Interviewer: The target is a glyoxalase/fosfomycin resistance/dioxygenase domain-containing protein.

Target sequence: MPDNTSAAPAGYTTVAPWVVTDDTGAFVDFVAHAFEGEELARVVTEDGLIGHGEIRVGDTVVLAFDRRPDWPVMPSLLRIFVPDADAAFARAMTAGAVVVTALDNNAFGQRGGRIKDPFGNIWWVVSQVEEVPEDVMWQRLQDPVYAEGMRVAQETLDAELSGRPEGRSSAPVAPSTAPAVEPATE

Starting minibinder: MTDEEIAIFLIGAFESFKKNGGKKKTFTAKEFVDLAIRLYLEPYLSGEEIEKYRKKMKKFLNINLRYIL

Computed backbone of the complex, before any changes:
């Protein structure tokens, strides 16, 4: 194999999550508990804020720092692959997260759901629980049980991000003309 | 000493802290600057020169931390 040369320092990924939050210390503690992360370092500046923090989760270092008061609130959307989505959900709830999308098994053999941490970030938590042959996957994609799961996952995220109650954005009449409904017909 | 040299020294100190800090995960702006001075300036400079650069580096760090790490 050729040398595995990377632009990133050893132990870092080419693209790194860069999270601005109102309390980086508490955010790092949440990630350590919910996802069994290992804090690497934090730097406290003279104003008492954390100007730079680092926590490793699996093969990825998540960077975080404190939001300045005049900046907009900018929560992150993060997808995380874990060995056991049920265990990660349970730890996240204990650490103060709330459910956005309940855990469910999809057509691809994945068990997953979405949580919102106390800082407003949404984590899409996924574990592979089954190896699904391609033909079974296509059968499942046509099954109303899996179609309903996909609809619920879309609706719950939309409700969370828009602030609308569940059901308003999914009114049967309005979405029927959405482009996302038709891309596969070609 | 230029701002670029200050940034290089602070980046080097941060990497050294992560490698050599043991269980300590938190350090202050003062500790950050002190480590940079110990690693890169103390071999070459007197105490008076060091205190002048300490002030400069501390000010730089507090303004620029999120831009250099």
């Amino acid at each position: 194999m050729p040398d595995n040369t990377s632009a990133a320092p050893a132990g870092y990924t080419t693209v790194a999550p860069w999270v601005v939050t109102d309390d980086t210390g508490a955010f790092v503690d949440f990630v350590a508990h919910a996802f069994e992360g290992e804090e690497l370092a934090r730097v406290v500046t003279e104003d008492g804020l954390i100007g730079h923090g680092e926590i490793r989760v699996g093969d990825t270092v998540v960077l975080a720092f404190d939001r300045r008061p005049d900046w907009p609130v900018m929560p992150s959307l993060l997808r995380i692959f874990v060995p056991d989505a049920d265990a990660a959900f349970a730890r996240a709830m204990t650490a103060g997260a709330v459910v956005v999308t309940a855990l469910d098994n999809n057509a691809f053999g994945q068990r997953g759901g979405r949580i919102k941490d106390p800082f407003g970030n949404i984590w899409w938590v996924v574990s592979q629980v089954e190896e699904v042959p391609e033909d079974v996957m296509w059968q499942r994609l046509q099954d109303p049980v899996y179609a309903e799961g996909m609809r619920v996952a879309q609706e719950t995220l939309d409700a969370e991000l828009s602030g609308r109650p569940e059901g308003r954005s999914s009114a049967p009449v309005a979405p029927s003309t959405a482009p996302a409904v038709e891309p596969a017909t070609e | 000493m230029t701002d670029e040299e200050i940034a290089i020294f602070l980046i080097g100190a941060f990497e050294s802290f992560k490698k050599n800090g043991g269980k300590k995960k938190t350090f202050t702006a003062k500790e950050f600057v002190d480590l940079a001075i110990r690693l890169y300036l103390e071999p070459y400079l007197s105490g008076e020169e060091i205190e002048k650069y300490r002030k400069k580096m501390k000010k730089f760090l507090n303004i620029n931390l999120r831009y250099i790490l």

Every structure and binding outcome here is predicted, and none is measured.

Does K to Y at position 25 of the binder impair binding?

Designer: Yes, predicted binding is impaired. K25 lies against target E39 and shares a backbone hydrogen bond with target R42. The tyrosine variant cannot be placed reliably, so its contacts offer no explanation.

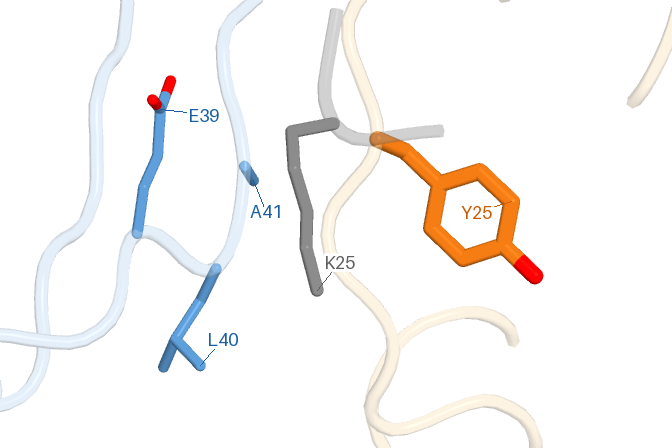
K to Y at position 25, with the old side chain gray, the new one orange, and target E39, L40 and A41 blue. Here and below, any dashes link polar atoms that lie close in one sampled model; some don't hold up in repeat predictions, and the text doesn't count them.

Interviewer: Should I expect F to M at position 27 to boost binding?

Designer: Yes, a large boost is predicted, making this the running best. Both residues hydrogen-bond through the binder's strand backbone to target R42 and V44. Methionine gives up packing against target V43, while binder K18 gains target L40. A slimmer, flexible side chain may let the strands pair more comfortably.

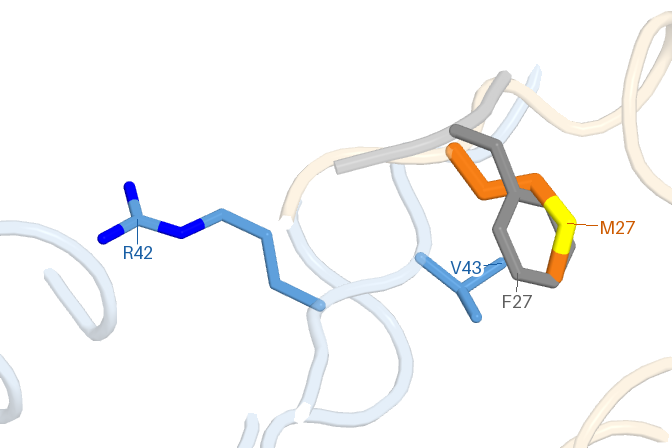
F to M at position 27, beside target R42 and V43.

Interviewer: Say we put in L to V at position 65. Gain, loss, or no real change?

Designer: A predicted loss, so leucine stays. From the third helix, L65 touches target V43, G51 and H52. The shorter valine trades H52 for T45. That lost reach may outweigh new hydrogen bonds from binder N62 and R66 to the target backbone.

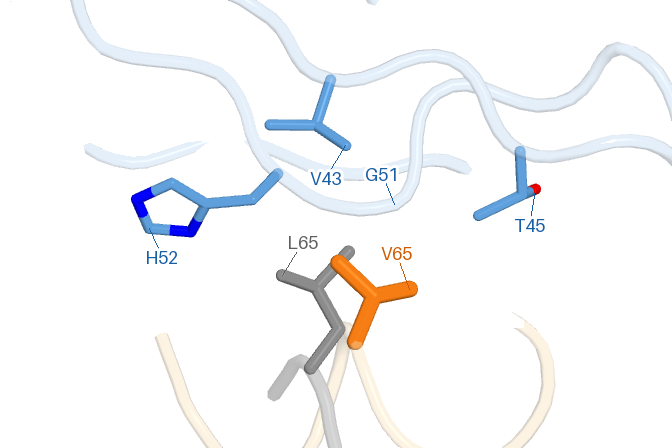
L to V at position 65, among target V43, T45, G51 and H52.

Interviewer: Does combining M to I at position 27, K to L at position 58 and L to V at position 65 favour binding or disfavour it?

Designer: The prediction favours it, and all three enter the running best. I27 keeps the strand bonds and adds packing against target V43. L58 rests against target E46, where K58 had no steady partner, and binder N62 gains contacts there too. V65 again swaps target H52 for T45. Valine alone was unfavourable, so the others may compensate, but neither can be credited separately.

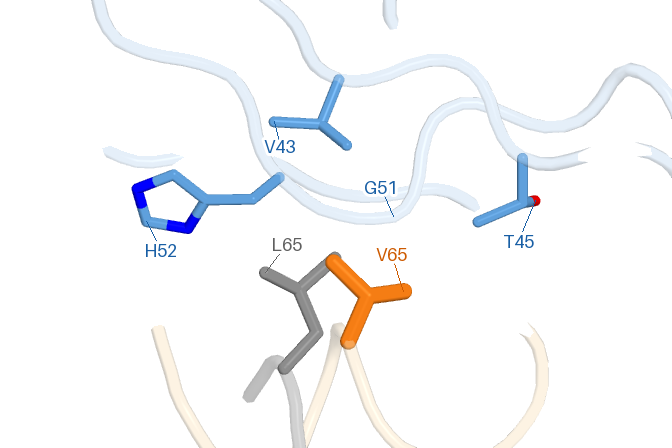
L to V at position 65, with target V43, T45, G51 and H52.

Interviewer: How would F to V at position 14 change the interaction?

Designer: It is expected to weaken it greatly. From the first helix, F14 spreads its ring over target A41, V43, H52 and E54. Valine only grazes V43, and binder V65 loses that residue too. Valine seems too small to cover this patch.

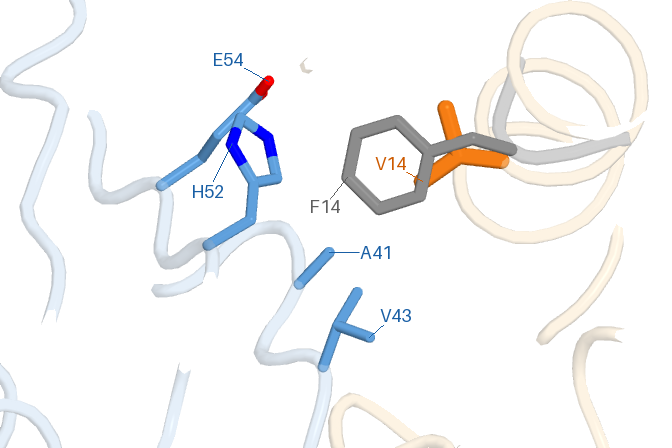
F to V at position 14, facing target A41, V43, H52 and E54.

Interviewer: With F to W at position 14, K to R at position 18 and R to P at position 66, does the binder hold on as well as before?

Designer: No, its modelled hold is far weaker. W14 keeps phenylalanine's partners, and R18 keeps the hydrogen bond to target Y12 and salt bridge to target E54. But R66 touches target G51, F65, R68 and W71 and bonds to the D66 backbone, whereas proline retains only F65. Proline also tends to disrupt helices, making it a plausible cause, though this round doesn't isolate it.

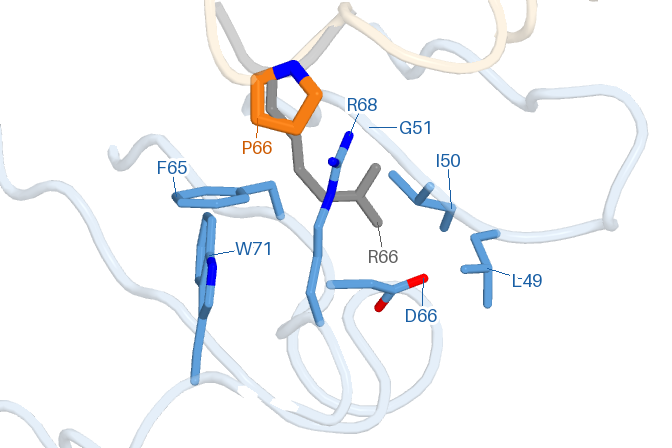
R to P at position 66, near target G51, F65, D66, R68 and W71.

Interviewer: Does F to L at position 32 impair binding?

Designer: No, it improves predicted binding and joins the running best. Both residues pack from the second helix against target V43, so the contacts don't explain the gain. Leucine may simply fit the space better.

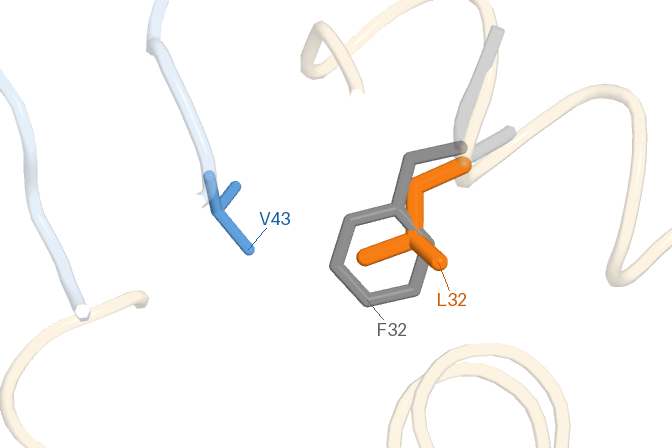
F to L at position 32, beside target V43.

Interviewer: Should I expect a boost from L to H at position 58, N to Y at position 62 and R to Y at position 66?

Designer: No, expect a steep decline. H58 hydrogen-bonds to target E46 where leucine packed. N62 bonds to both the backbone and side chain of E46, but Y62 turns to target D47 instead. Y66 keeps only target F65 and W71. Losing these polar anchors along the third helix may be the cost, though the substitutions share the blame.

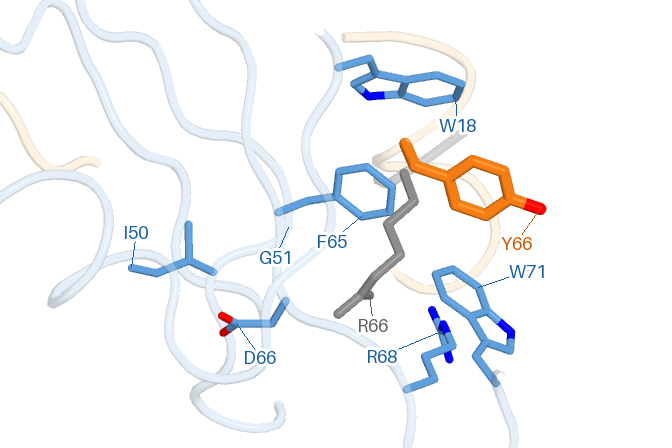
R to Y at position 66, near target G51, F65, D66, R68 and W71.

Interviewer: Say we introduce F to M at position 17. Gain, loss, or no real change?

Designer: A computed loss. F17, on the first helix, sits against target A41, which methionine merely brushes. Alanine protrudes so little that a broad ring may cover it better.

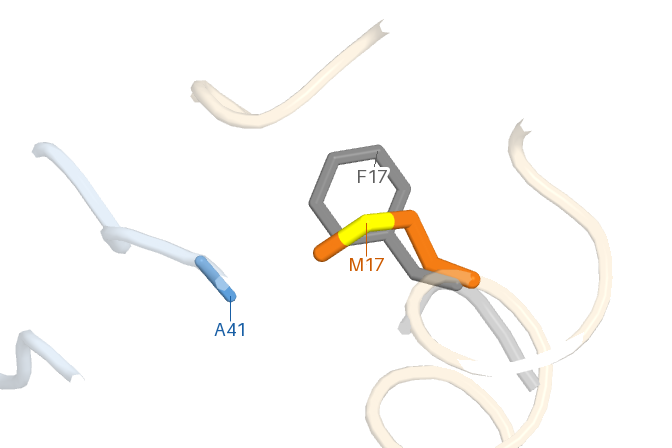
F to M at position 17, beside target A41.

Interviewer: Does R to Y at position 66, on its own, favour binding or disfavour it?

Designer: It disfavours it in the prediction. Tyrosine stays against the target's aromatic F65 and W71 but loses G51, R68 and the hydrogen bond to the D66 backbone. Binder V65 also loses target V43. Arginine's long chain and hydrogen-bonding tip seem to suit this site, despite the target's positive R68 nearby.

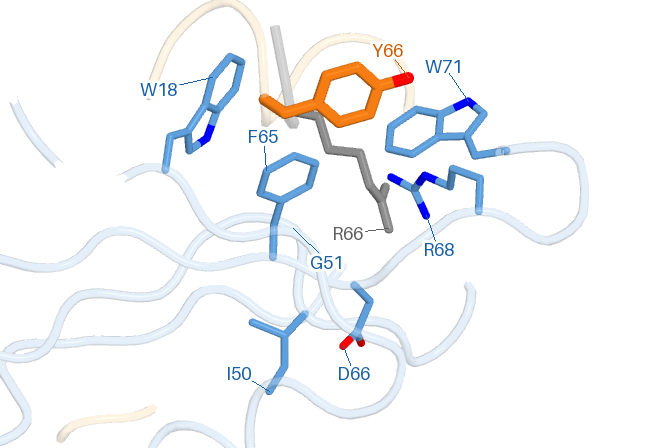
R to Y at position 66, with target G51, F65, D66, R68 and W71.

Interviewer: How would K to L at position 25, K to Q at position 30 and V to R at position 65 change the interaction?

Designer: They are predicted to weaken it sharply. No dependable bound arrangement emerges, so I can only reason from the old contacts. K25 lies against target E39, K30 forms a salt bridge with target E46, and V65 nestles among target V43, T45 and G51. Removing positive charges beside acids could hurt, as could crowding arginine into valine's place.

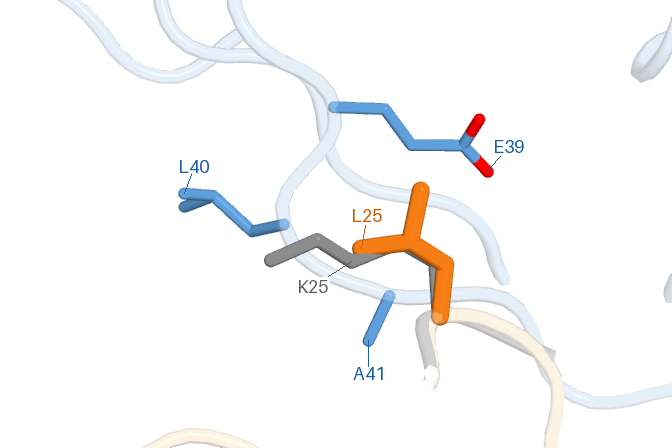
K to L at position 25, near target E39, L40 and A41.

Interviewer: With I to V at position 27, does the binder still hold on as well?

Designer: Yes, about as well in the model, so the running best keeps isoleucine. Valine preserves the backbone bonds to target R42 and V44 and the packing against V43. Both side chains are beta-branched, which suits a strand, and the extra carbon appears dispensable.

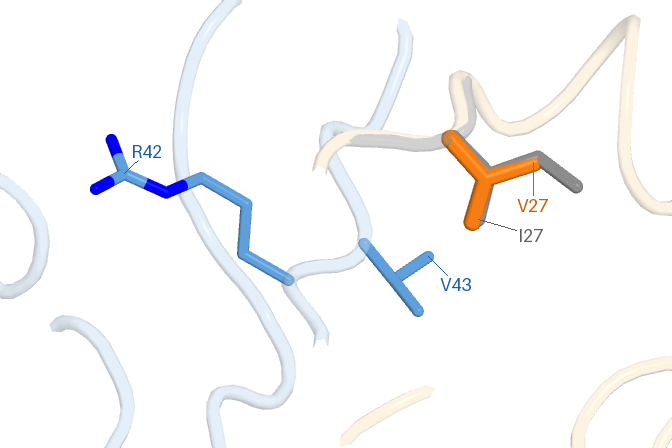
I to V at position 27, beside target R42 and V43.

Interviewer: Does K to R at position 24 impair binding?

Designer: No, predicted binding is left intact, and lysine stays. Neither residue makes lasting contact with the target from this loop, and the charge is unchanged.

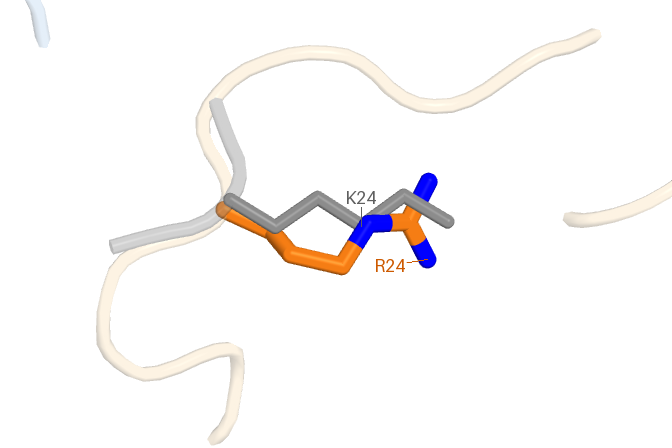
K to R at position 24, with no target residue close enough to show.

Interviewer: Should I expect K to R at position 30 to boost binding?

Designer: No, expect no real change. Either residue forms a salt bridge from the second helix to target E46, and a new contact between binder A29 and target T45 brings no evident benefit. The running best keeps lysine.

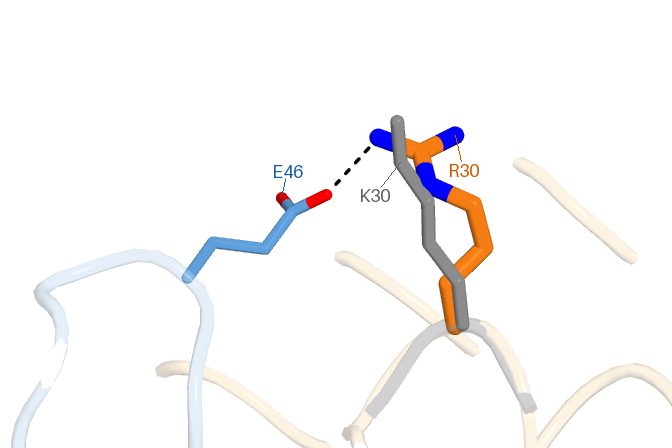
K to R at position 30, beside target E46.

Interviewer: Say we build in I to W at position 27. Gain, loss, or no real change?

Designer: A large predicted loss. The backbone bonds to target R42 and V44 survive, but packing against V43 disappears. Methionine did well without that packing, so bulk is the likelier problem, which also fits phenylalanine's poor showing here.

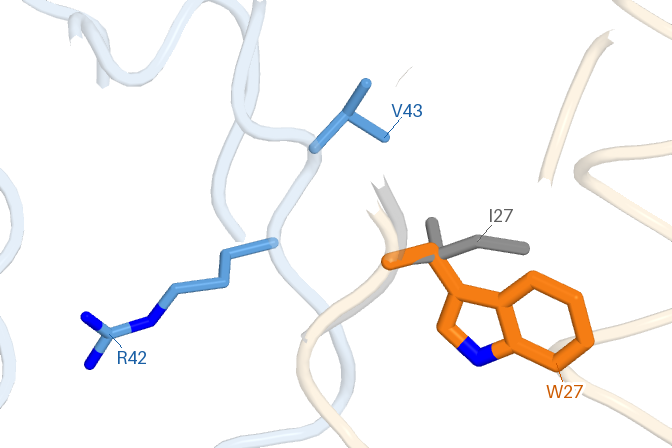
I to W at position 27, beside target R42 and V43.

Interviewer: Does K to Y at position 25 favour or disfavour binding in the current running best?

Designer: It is again predicted to disfavour it. Tyrosine keeps the contact with target E39 and the backbone bond to target R42, and adds packing against R42, but binder F17 loses target A41. That loss, or the missing positive charge beside E39, may account for the decline.

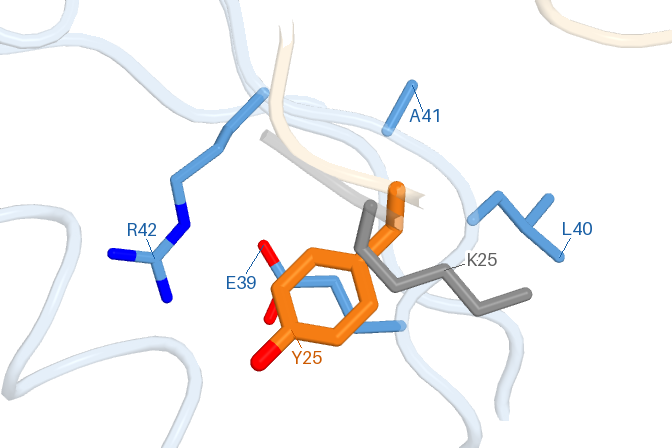
K to Y at position 25, near target E39, L40, A41 and R42.

Interviewer: Which design comes out best overall?

Designer: The one from round seven: MTDEEIAIFLIGAFESFKKNGGKKKTITAKELVDLAIRLYLEPYLSGEEIEKYRKKMLKFLNINVRYIL

It carries F to I at position 27, F to L at position 32, K to L at position 58 and L to V at position 65. Its interface is confidently modelled, and its predicted binding is far better than the start's.

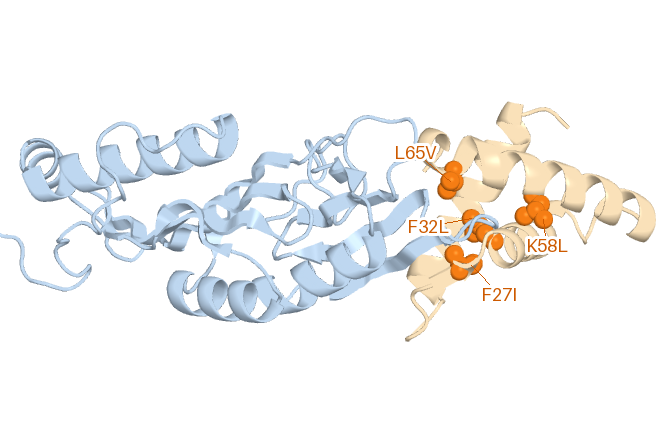
The final complex, with the target pale blue, the binder pale orange, and side chains that differ from the start as orange spheres.

Interviewer: What does this target want from a binder?

Designer: The predictions favour a binder backbone paired with target R42 and V44, with nonaromatic hydrophobic side chains around target V43: isoleucine or valine at position 27 and leucine at 32. Position 65 also packs there; the best design has valine, though leucine wins the only direct comparison. At positions 14 and 17, phenylalanine is favoured for covering the surface around target A41.

Around that core, the favoured design sets binder K18 against target Y12 and E54, and lysine at 25 beside target E39. It surrounds target E46 with lysine or arginine at 30, leucine at 58 and asparagine at 62, while arginine at 66 reaches the target's D66 backbone. The predictions argue against bulky rings at 27, shrinking position 14, methionine at 17, and tyrosine at 25 or 66.